Biochemist: The target is the methylated-DNA-[protein]-cysteine S-methyltransferase DNA binding domain-containing protein from Oceanospirillum.

Target sequence: MNDSPIPKQVLITSMVAQIPEGRFSTYGRIAALLPETHARQVARVLAQLPAGSTLPWHRVVNSQFKASTFGHCAEQQARLRAEGLLFDQKGRLPKDKVWPESLSTTDTQPEKFCKKISNSET

Starting minibinder: NNSPEAIKIRETIEIIKEIRRSLQDGVAEIDEKEDDSEEDEELAVKMVAFINFLNSMIESLQELLQ

Predicted starting complex, target first:
Amino acid sequence: MNDSPIPKQVLITSMVAQIPEGRFSTYGRIAALLPETHARQVARVLAQLPAGSTLPWHRVVNSQFKASTFGHCAEQQARLRAEGLLFDQKGRLPKDKVWPESLSTTDTQPEKFCKKISNSET
Amino acid sequence: NNSPEAIKIRETIEIIKEIRRSLQDGVAEIDEKEDDSEEDEELAVKMVAFINFLNSMIESLQELLQ
């Protein structure tokens, strides 16, 4: 159906837009949802957001589940706290709020995933 | 609007955009390395957060012009 590849920027922003309020993801987990995508490409896309963007960039944190405190700017942490996310003493978000949670479950059942792909070719 | 205040606000927005562009270039340079060092990833994440803080400042200043 799609004869041309969808731009990576569109794919990344679409995944980030799906992170629910009160949940978070990481650059690596967003990249893992997409073919041939690296965490630093996700960062580059999020760095290019225009002023006025409603994309929930603040819900994407590093692989240690830490939001940035660069330059004494605590805006990312403040937005996450306003959504009910609590940081531990090391500044880490709780693992049970990571999104997608089902990605970890899906990753442990590769046979089901492969079977589903084969059936969809009919 | 060409009031002295509006002119100063627009000039401030342009300075912030220049800082933002420099940070955006830095994130792009990290992306182009193809080295997955933890230090570079952490730096990129910090730069993204600061860039989006600058976006909020631009939004606030633009609201003053309306």
């Amino acid at each position: 159906m799609n004869d041309s590849p969808i731009p990576k920027q569109v794919l990344i922003t679409s995944m980030v837009a799906q992170i629910p309020e009160g949940r978070f993801s990481t650059y690596g987990r967003i990249a893992a949802l997409l073919p041939e995508t690296h965490a630093r490409q996700v960062a580059r896309v999020l760095a290019q957001l225009p002023a006025g963007s409603t994309l929930p960039w603040h819900r994407v944190v590093n692989s240690q589940f830490k939001a940035s405190t660069f330059g004494h700017c605590a805006e990312q942490q403040a937005r996450l706290r306003a959504e009910g996310l609590l940081f531990d003493q090391k500044g880490r978000l709780p693992k049970d709020k990571v999104w997608p949670e089902s990605l970890s479950t899906t990753d442990t059942q590769p046979e089901k995933f492969c079977k589903k792909i084969s059936n969809s070719e009919t | 609007n060409n009031s002295p205040e509006a002119i100063k606000i627009r000039e401030t927005i342009e300075i912030i955009k220049e800082i933002r562009r420099s940070l955006q270039d830095g994130v792009a340079e990290i992306d182009e390395k193809e080295d997955d060092s933890e230090e570079d990833e952490e730096l990129a994440v910090k730069m993204v957060a600061f860039i989006n803080f600058l976006n909020s400042m631009i939004e606030s200043l633009q609201e003053l012009l309306q």

All structures, and all verdicts on whether binding rises, falls or holds, are computed rather than measured.

The first variant has V27I and D35E. The binder's Val27, in helix 1, rests against the target's Ala43, Arg44 and Ala47, while its loop residue Asp35 grazes Arg40. What happens?

Structural biologist: It scores below the start, which remains the working design. The variant cannot be placed reliably on the target, so no contacts explain the loss.

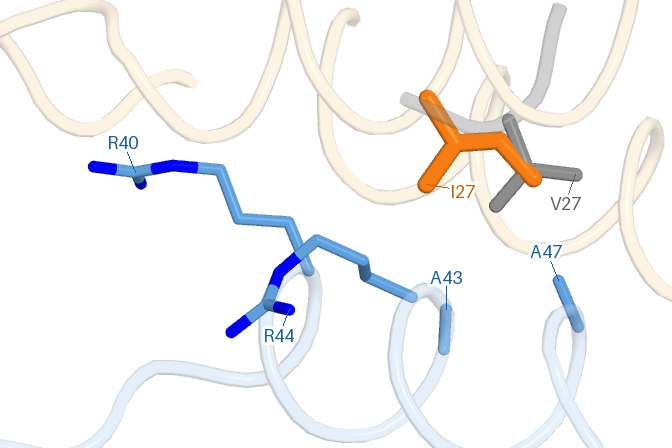
V27I beside the target's Arg40, Ala43, Arg44 and Ala47, with the old side chain gray, the new one orange and target residues blue. Throughout, dashed lines are the polar contacts of just the one model drawn; the text counts only contacts that most of the models share.

Biochemist: What about R20E with E42S? Arg20 in helix 1 brushes the target's Ala51, and Glu42 in helix 2 hydrogen-bonds to its Asn62.

Structural biologist: That is a predicted loss, with an uncertain binding position. Serine may be too short to reach Asn62, but the charge reversal at position 20 could also matter.

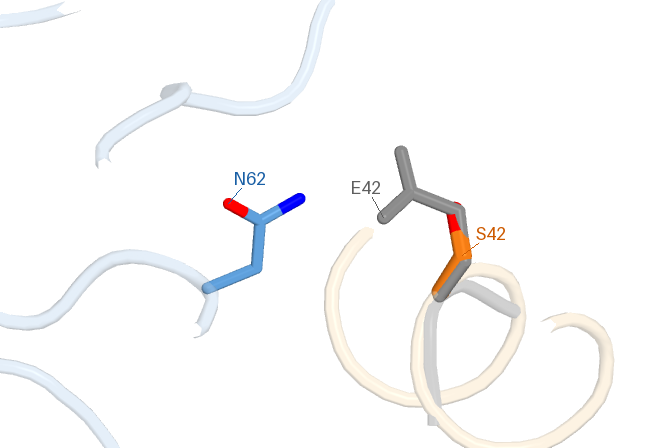
E42S near the target's Asn62, with the variant laid onto the earlier design's pose.

Biochemist: And A49V with E59L, both in helix 2? Ala49 lightly contacts the target's Trp57, Ser68 and Gln76, and Glu59 skims its Ala51 and Gly52.

Structural biologist: They bring a large predicted gain, and this becomes the working design. Val49 nestles against Trp57, Ser68 and Gln76, and Leu59 against Gly52. Nonpolar side chains probably fill loosely occupied space, though neither can be credited alone.

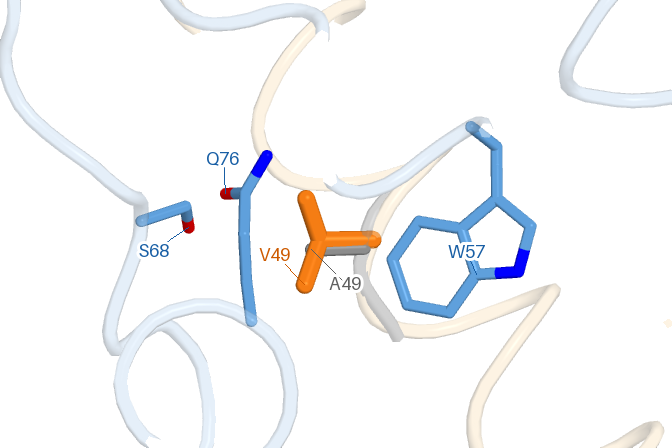
A49V among the target's Trp57, Ser68 and Gln76.

Biochemist: Now V27I comes with F53I. The binder's Val27 lies against the target's Ala43, Arg44 and Ala47, and Phe53 against the target's Cys73.

Structural biologist: This is far inferior by the score, and no dependable complex emerges. Both variants containing Ile27 lose, which suggests crowding there, but losing the aromatic ring at 53 may contribute.

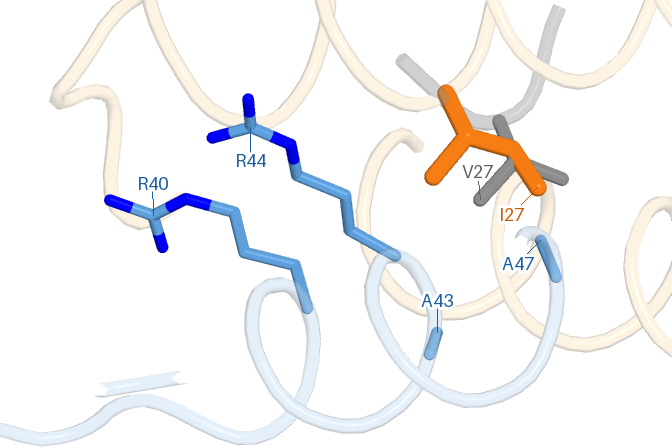
V27I facing the target's Arg40, Ala43, Arg44 and Ala47.

Biochemist: How do D36Q and N52I fare? The binder's Asp36 forms a salt bridge from the loop to the target's Arg40. Asn52, in helix 2, hydrogen-bonds to the target's Leu46 backbone and leans on its Trp57.

Structural biologist: The variant is predicted to bind far worse. Its placement is unreliable, but glutamine lacks the charge and isoleucine's side chain cannot hydrogen-bond, so both polar links are probably affected.

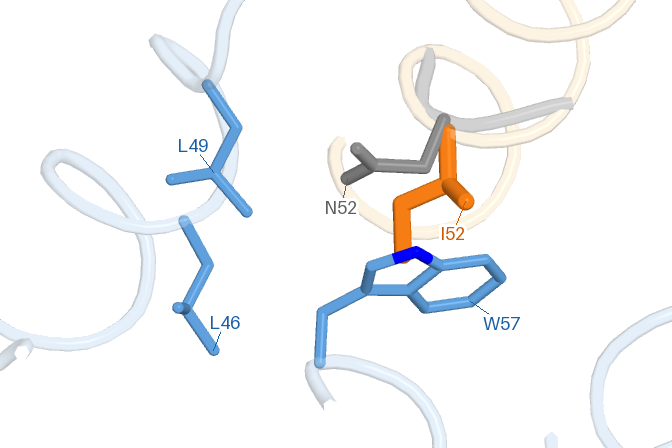
N52I near the target's Leu46, Leu49 and Trp57, with the variant laid onto the earlier design's pose.

Biochemist: Take A44I with N52V. The binder's Ala44 just reaches the target's Ala43, and Asn52 meets the target's Leu46 and Trp57.

Structural biologist: It scores far below the working design, again without a trustworthy arrangement. Valine cannot supply asparagine's hydrogen bond, and added bulk at 44 may compound that.

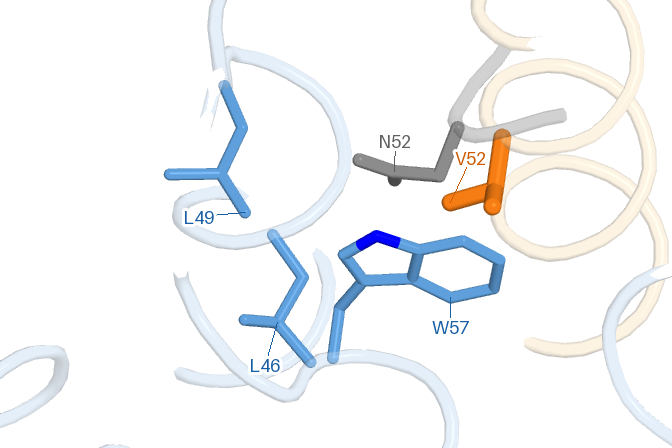
N52V beside the target's Leu46, Leu49 and Trp57.

Biochemist: What of D36E and V49T? The binder's Asp36 pairs with the target's Arg40, and Val49 sits among the target's Trp57, Ser68 and Gln76.

Structural biologist: They give a predicted loss. Glu36 only grazes the target's His38 and Arg40. Thr49 keeps Ser68 and hydrogen-bonds to Gln76, but no longer packs against Trp57. The new bond apparently cannot repay the missing salt bridge and nonpolar contact.

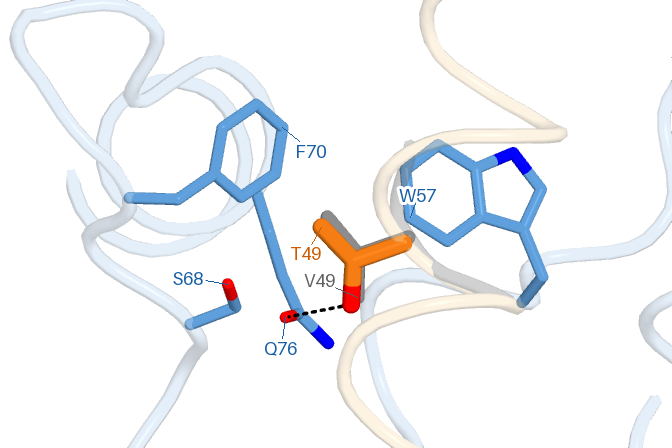
V49T among the target's Trp57, Ser68, Phe70 and Gln76.

Biochemist: Next are K46G and L59V. The binder's Lys46 lies against the target's Phe70, and Leu59 against the target's Gly52.

Structural biologist: This scores above the working design and replaces it. Gly46 makes only faint contact with the target's Ser68 and Phe70, and Val59 settles on its Ala51. The binder's Leu43, Phe50 and Phe53 gain packing with the target's Phe70, Cys73 and Glu75 respectively, while its Ser56 loses a hydrogen bond to Glu75. Removing the long lysine may let helix 2 seat better, though that substitution is not isolated.

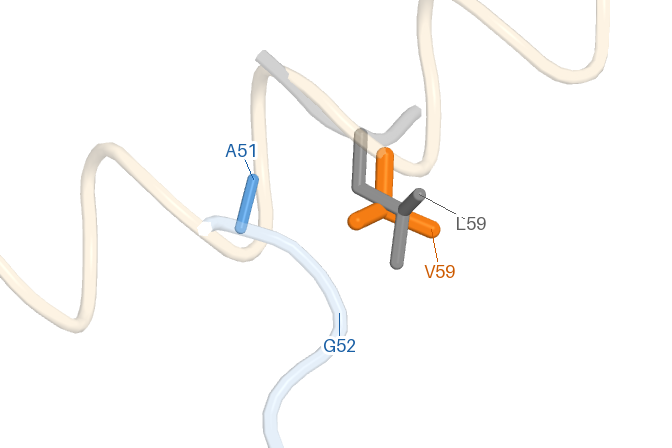
L59V beside the target's Ala51 and Gly52.

Biochemist: And D35E with N52G? The backbone of the binder's Asp35 now hydrogen-bonds to the target's Arg40, while Asn52 still meets the target's Leu46 and Trp57.

Structural biologist: The predicted loss is large, and the binder sits differently. Glu35 has no lasting contact, and Gly52 merely brushes the target's Ala47. Asn52 plausibly helps fix the binder's position.

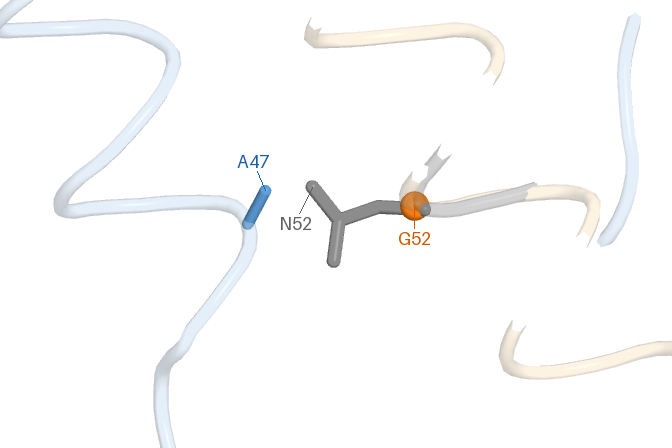
N52G near the target's Ala47, with the old binder laid onto the new pose.

Biochemist: Suppose the substitutions are D35N and V59N. The binder's Asp35 has that backbone bond to Arg40, and Val59 rests on the target's Ala51.

Structural biologist: The score is about level, so the working design stays. Asn35 only skims Arg40, and Asn59 the target's Ala51 and Gly52. Arg40 loses the binder's Ile30 and Glu41 but gains a salt bridge and hydrogen bond with its Asp31, which may compensate.

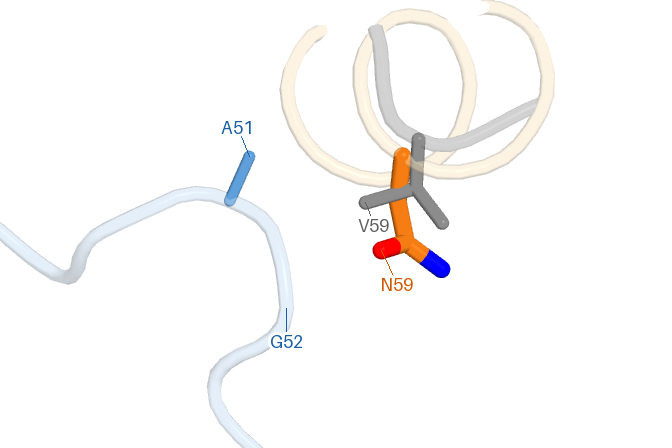
V59N next to the target's Ala51 and Gly52.

Biochemist: What about D31S and V59I? Asp31 in helix 1 contacts the target's Arg40 and Gln41 and forms a salt bridge with its Arg44. The binder's Val59 touches Ala51.

Structural biologist: Predicted binding is essentially unchanged, and neither is kept. Ser31 packs against Arg40 and hydrogen-bonds to its backbone, and Ile59 covers the target's Ala51 and Gly52. These contacts, with new bonds from the binder's Glu41 to the target's Ser63, may offset the lost bridge.

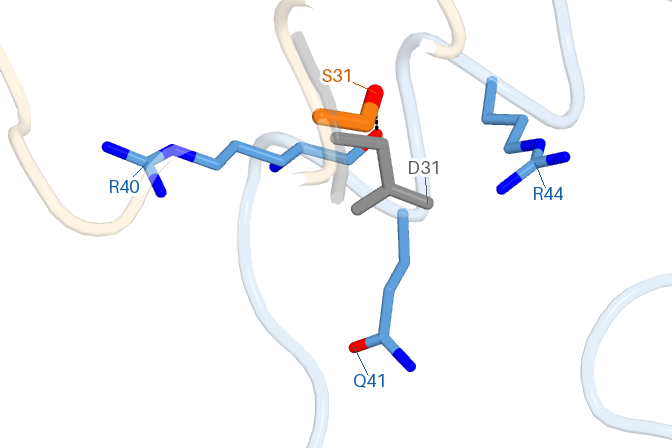
D31S beside the target's Arg40, Gln41 and Arg44.

Biochemist: Then K33D with N52L? The binder's Lys33 bonds through its backbone to the target's Arg40, and Asn52 engages the target's Leu46 and Trp57.

Structural biologist: That variant is far inferior by the score. Asp33 hardly reaches Arg40. Leu52 fits against the target's Leu49 and Trp57 without the Leu46 bond, suggesting that similar size is not enough, although Asp33 may share the blame.

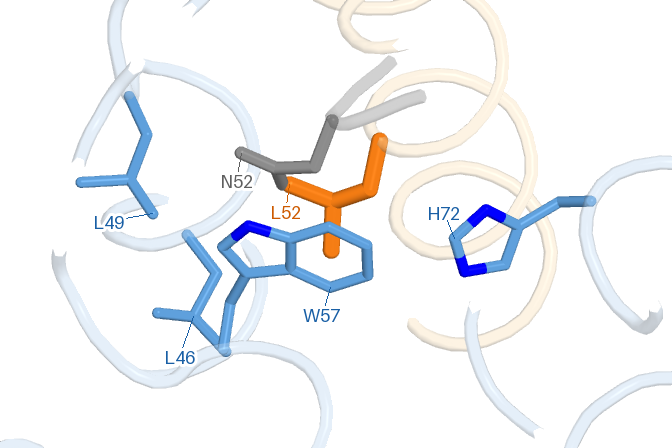
N52L among the target's Leu46, Leu49, Trp57 and His72.

Biochemist: How about E32L and D35V? The binder's Glu32 forms a salt bridge with the target's Arg44, and Asp35 has its backbone bond to Arg40.

Structural biologist: They score about the same as the working design and are not carried forward. Leu32 grazes Arg44, and Val35 has no stable contact. Both original interactions seem dispensable, perhaps because the binder's Asp31 picks up bonds to Arg40.

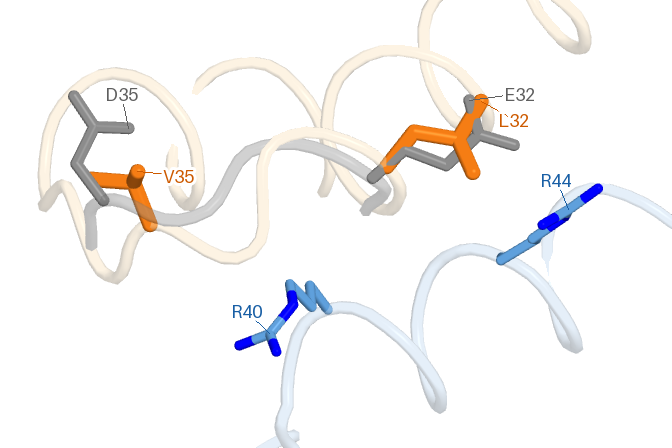
D35V and E32L near the target's Arg40 and Arg44.

Biochemist: Consider E32D with I51W. The binder's Glu32 pairs with Arg44, and Ile51 in helix 2 sits on the target's Ala47.

Structural biologist: It is predicted to bind far worse. Asp32 loses steady contact. Trp51 packs against the target's Ala47 and Gln48 and bonds to its Leu49 backbone, but the binder's Gln24, Val27 and Ala28 all lose contacts. Since leucine is tolerated at 32, the likelier cause is the bulky ring displacing helix 1.

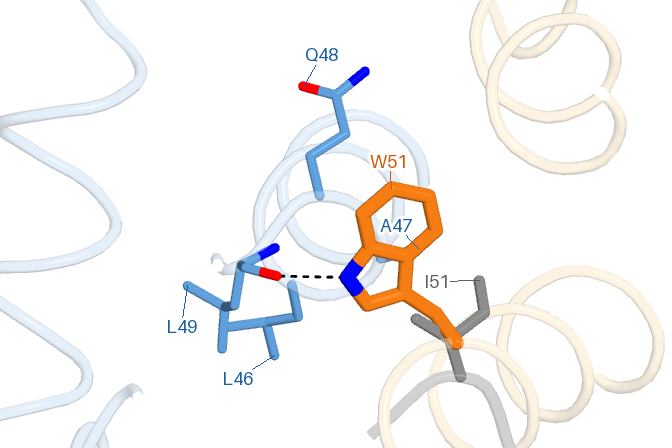
I51W beside the target's Leu46, Ala47, Gln48 and Leu49.

Biochemist: And E32K with N52T? These replace the binder's glutamate facing the target's Arg44 and its asparagine facing Leu46 and Trp57.

Structural biologist: A large predicted loss follows, with a changed binding arrangement. Lys32 finds no steady partner, and Thr52 rests on the target's Ala47. Threonine is polar but probably too short to reproduce asparagine's bond, and lysine may repel Arg44.

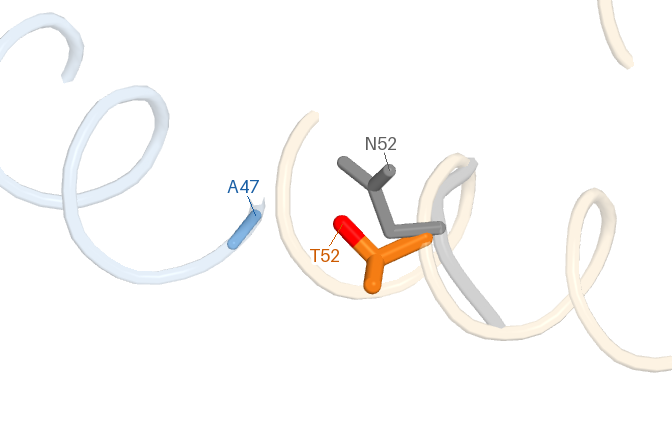
N52T near the target's Ala47, with the old binder laid onto the new pose.

Biochemist: What do M47Y and N52Y do? The binder's Met47 lies against the target's Phe70, and Asn52 has its Leu46 bond and Trp57 contact.

Structural biologist: They score far below the working design. Tyr47 makes no lasting contact, yet Tyr52 keeps the backbone bond and packs against the target's Leu46, Leu49 and Trp57. The bond alone therefore seems insufficient. Tyrosine's bulk may disturb its neighbors, since the binder's Val49 and Phe50 lose the target's Gln76 and Cys73.

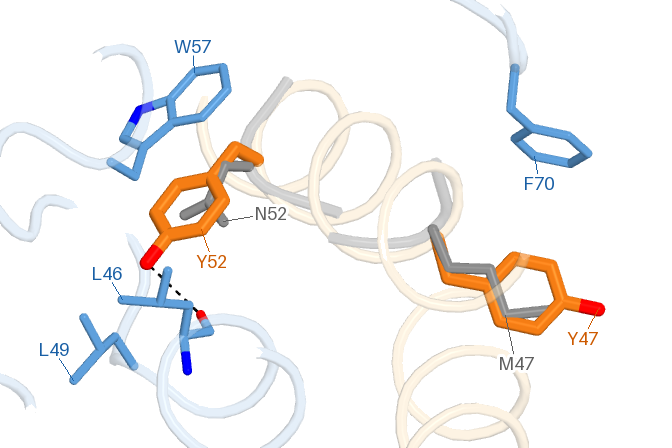
N52Y and M47Y with the target's Leu46, Leu49, Trp57 and Phe70.

Biochemist: Now E41M and V45I, in helix 2. Glu41 contacts the target's Arg40, and Val45 its Tyr27.

Structural biologist: This is superior by the score and becomes the working design. Met41 spans the target's Tyr27, Ala39 and Arg40, and Ile45 reaches its Tyr27 and Asn62. Together they probably cover the aromatic ring more fully. Arg40 also trades contacts with the binder's Ile30 and Asp35 for new ones with Asp31 and Glu34.

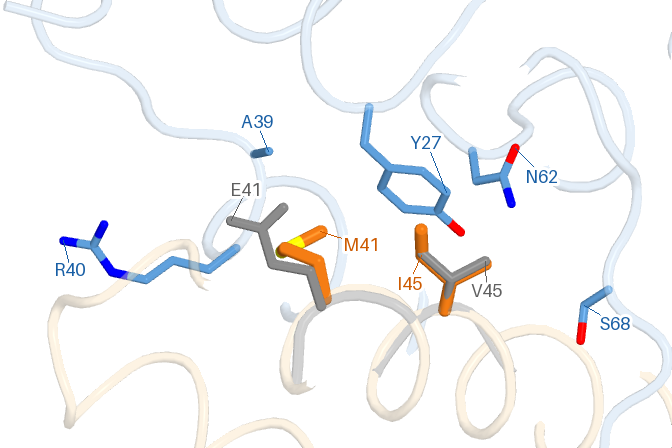
E41M and V45I with the target's Tyr27, Ala39, Arg40, Asn62 and Ser68.

Biochemist: What about V48S with I51F? The binder's Val48 sits against the target's Ala43, Leu46 and Ala47, and Ile51 shares Ala47.

Structural biologist: The predicted loss is large, and the modelled complex is too uncertain to read. Serine probably suits that nonpolar patch poorly, and phenylalanine may crowd position 51.

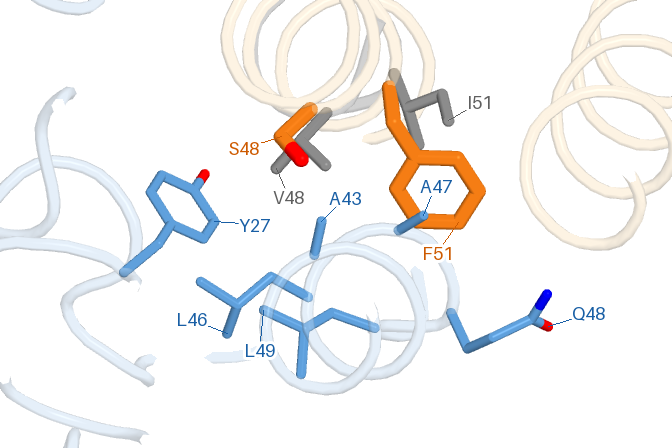
V48S and I51F near the target's Ala43, Leu46 and Ala47, with the variant laid onto the earlier design's pose.

Biochemist: And A44L with V59T? The binder's Ala44 grazes the target's Ala43, and Val59 rests on the target's Ala51.

Structural biologist: The variant is predicted to bind worse. Leu44 presses against the target's Arg40 and Ala43, and Thr59 bonds to its Gly52 backbone, but the binder's Val27, Ala28 and Asp31 lose contacts. Position 59 tolerates polar asparagine, so leucine wedging helix 1 away seems the likelier cause.

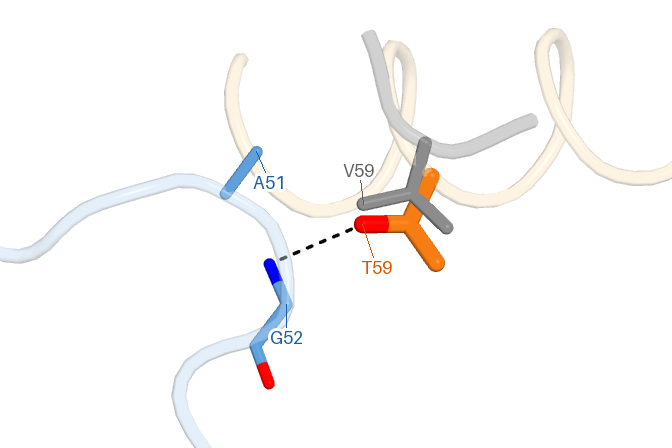
V59T beside the target's Ala51 and Gly52.

Biochemist: Which design ranks highest overall?

Structural biologist: The one carrying E41M, V45I, K46G, A49V and E59V relative to the start. It scores far above the start, and its interface is predicted with confidence.

Its sequence: NNSPEAIKIRETIEIIKEIRRSLQDGVAEIDEKEDDSEEDMELAIGMVVFINFLNSMIVSLQELLQ

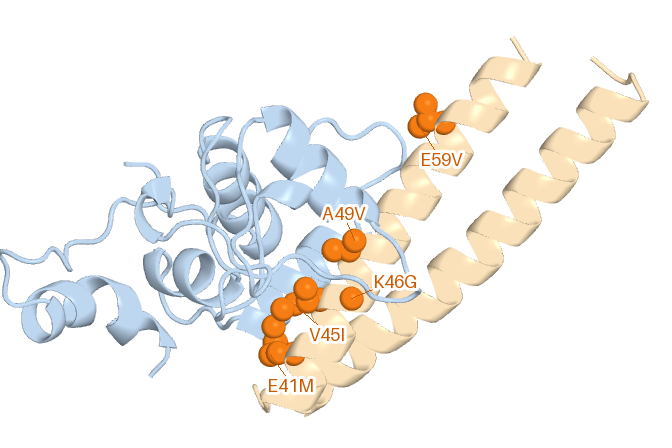
The final complex, with the target pale blue, the binder pale orange and side chains that differ from the start as orange spheres.

Biochemist: So what does this target want from a binder?

Structural biologist: The predictions favor a closely fitted, largely nonpolar face on helix 2, although paired substitutions leave individual contributions uncertain. The binder's Met41 and Ile45 cover the target's Tyr27, its Val48 and Ile51 meet the patch around Ala47, and its Val49 reaches Trp57. With glycine at 46, the binder's Leu43, Met47, Phe50 and Phe53 lie along the target's Phe70 and Cys73.

They also favor asparagine at 52, apparently for combining compact size with a bond to the target's Leu46 backbone. Every variant replacing it scores far lower. Valine at 27 and acidic residues at 36 and 42, facing the target's Arg40 and Asn62, look worth keeping, while binder positions 31, 32, 35 and 59 are more forgiving.

The predictions argue against polar side chains at 48 and 49 and extra bulk at 27, 44 and 51, where a local contact may come at the cost of helix 1's fit.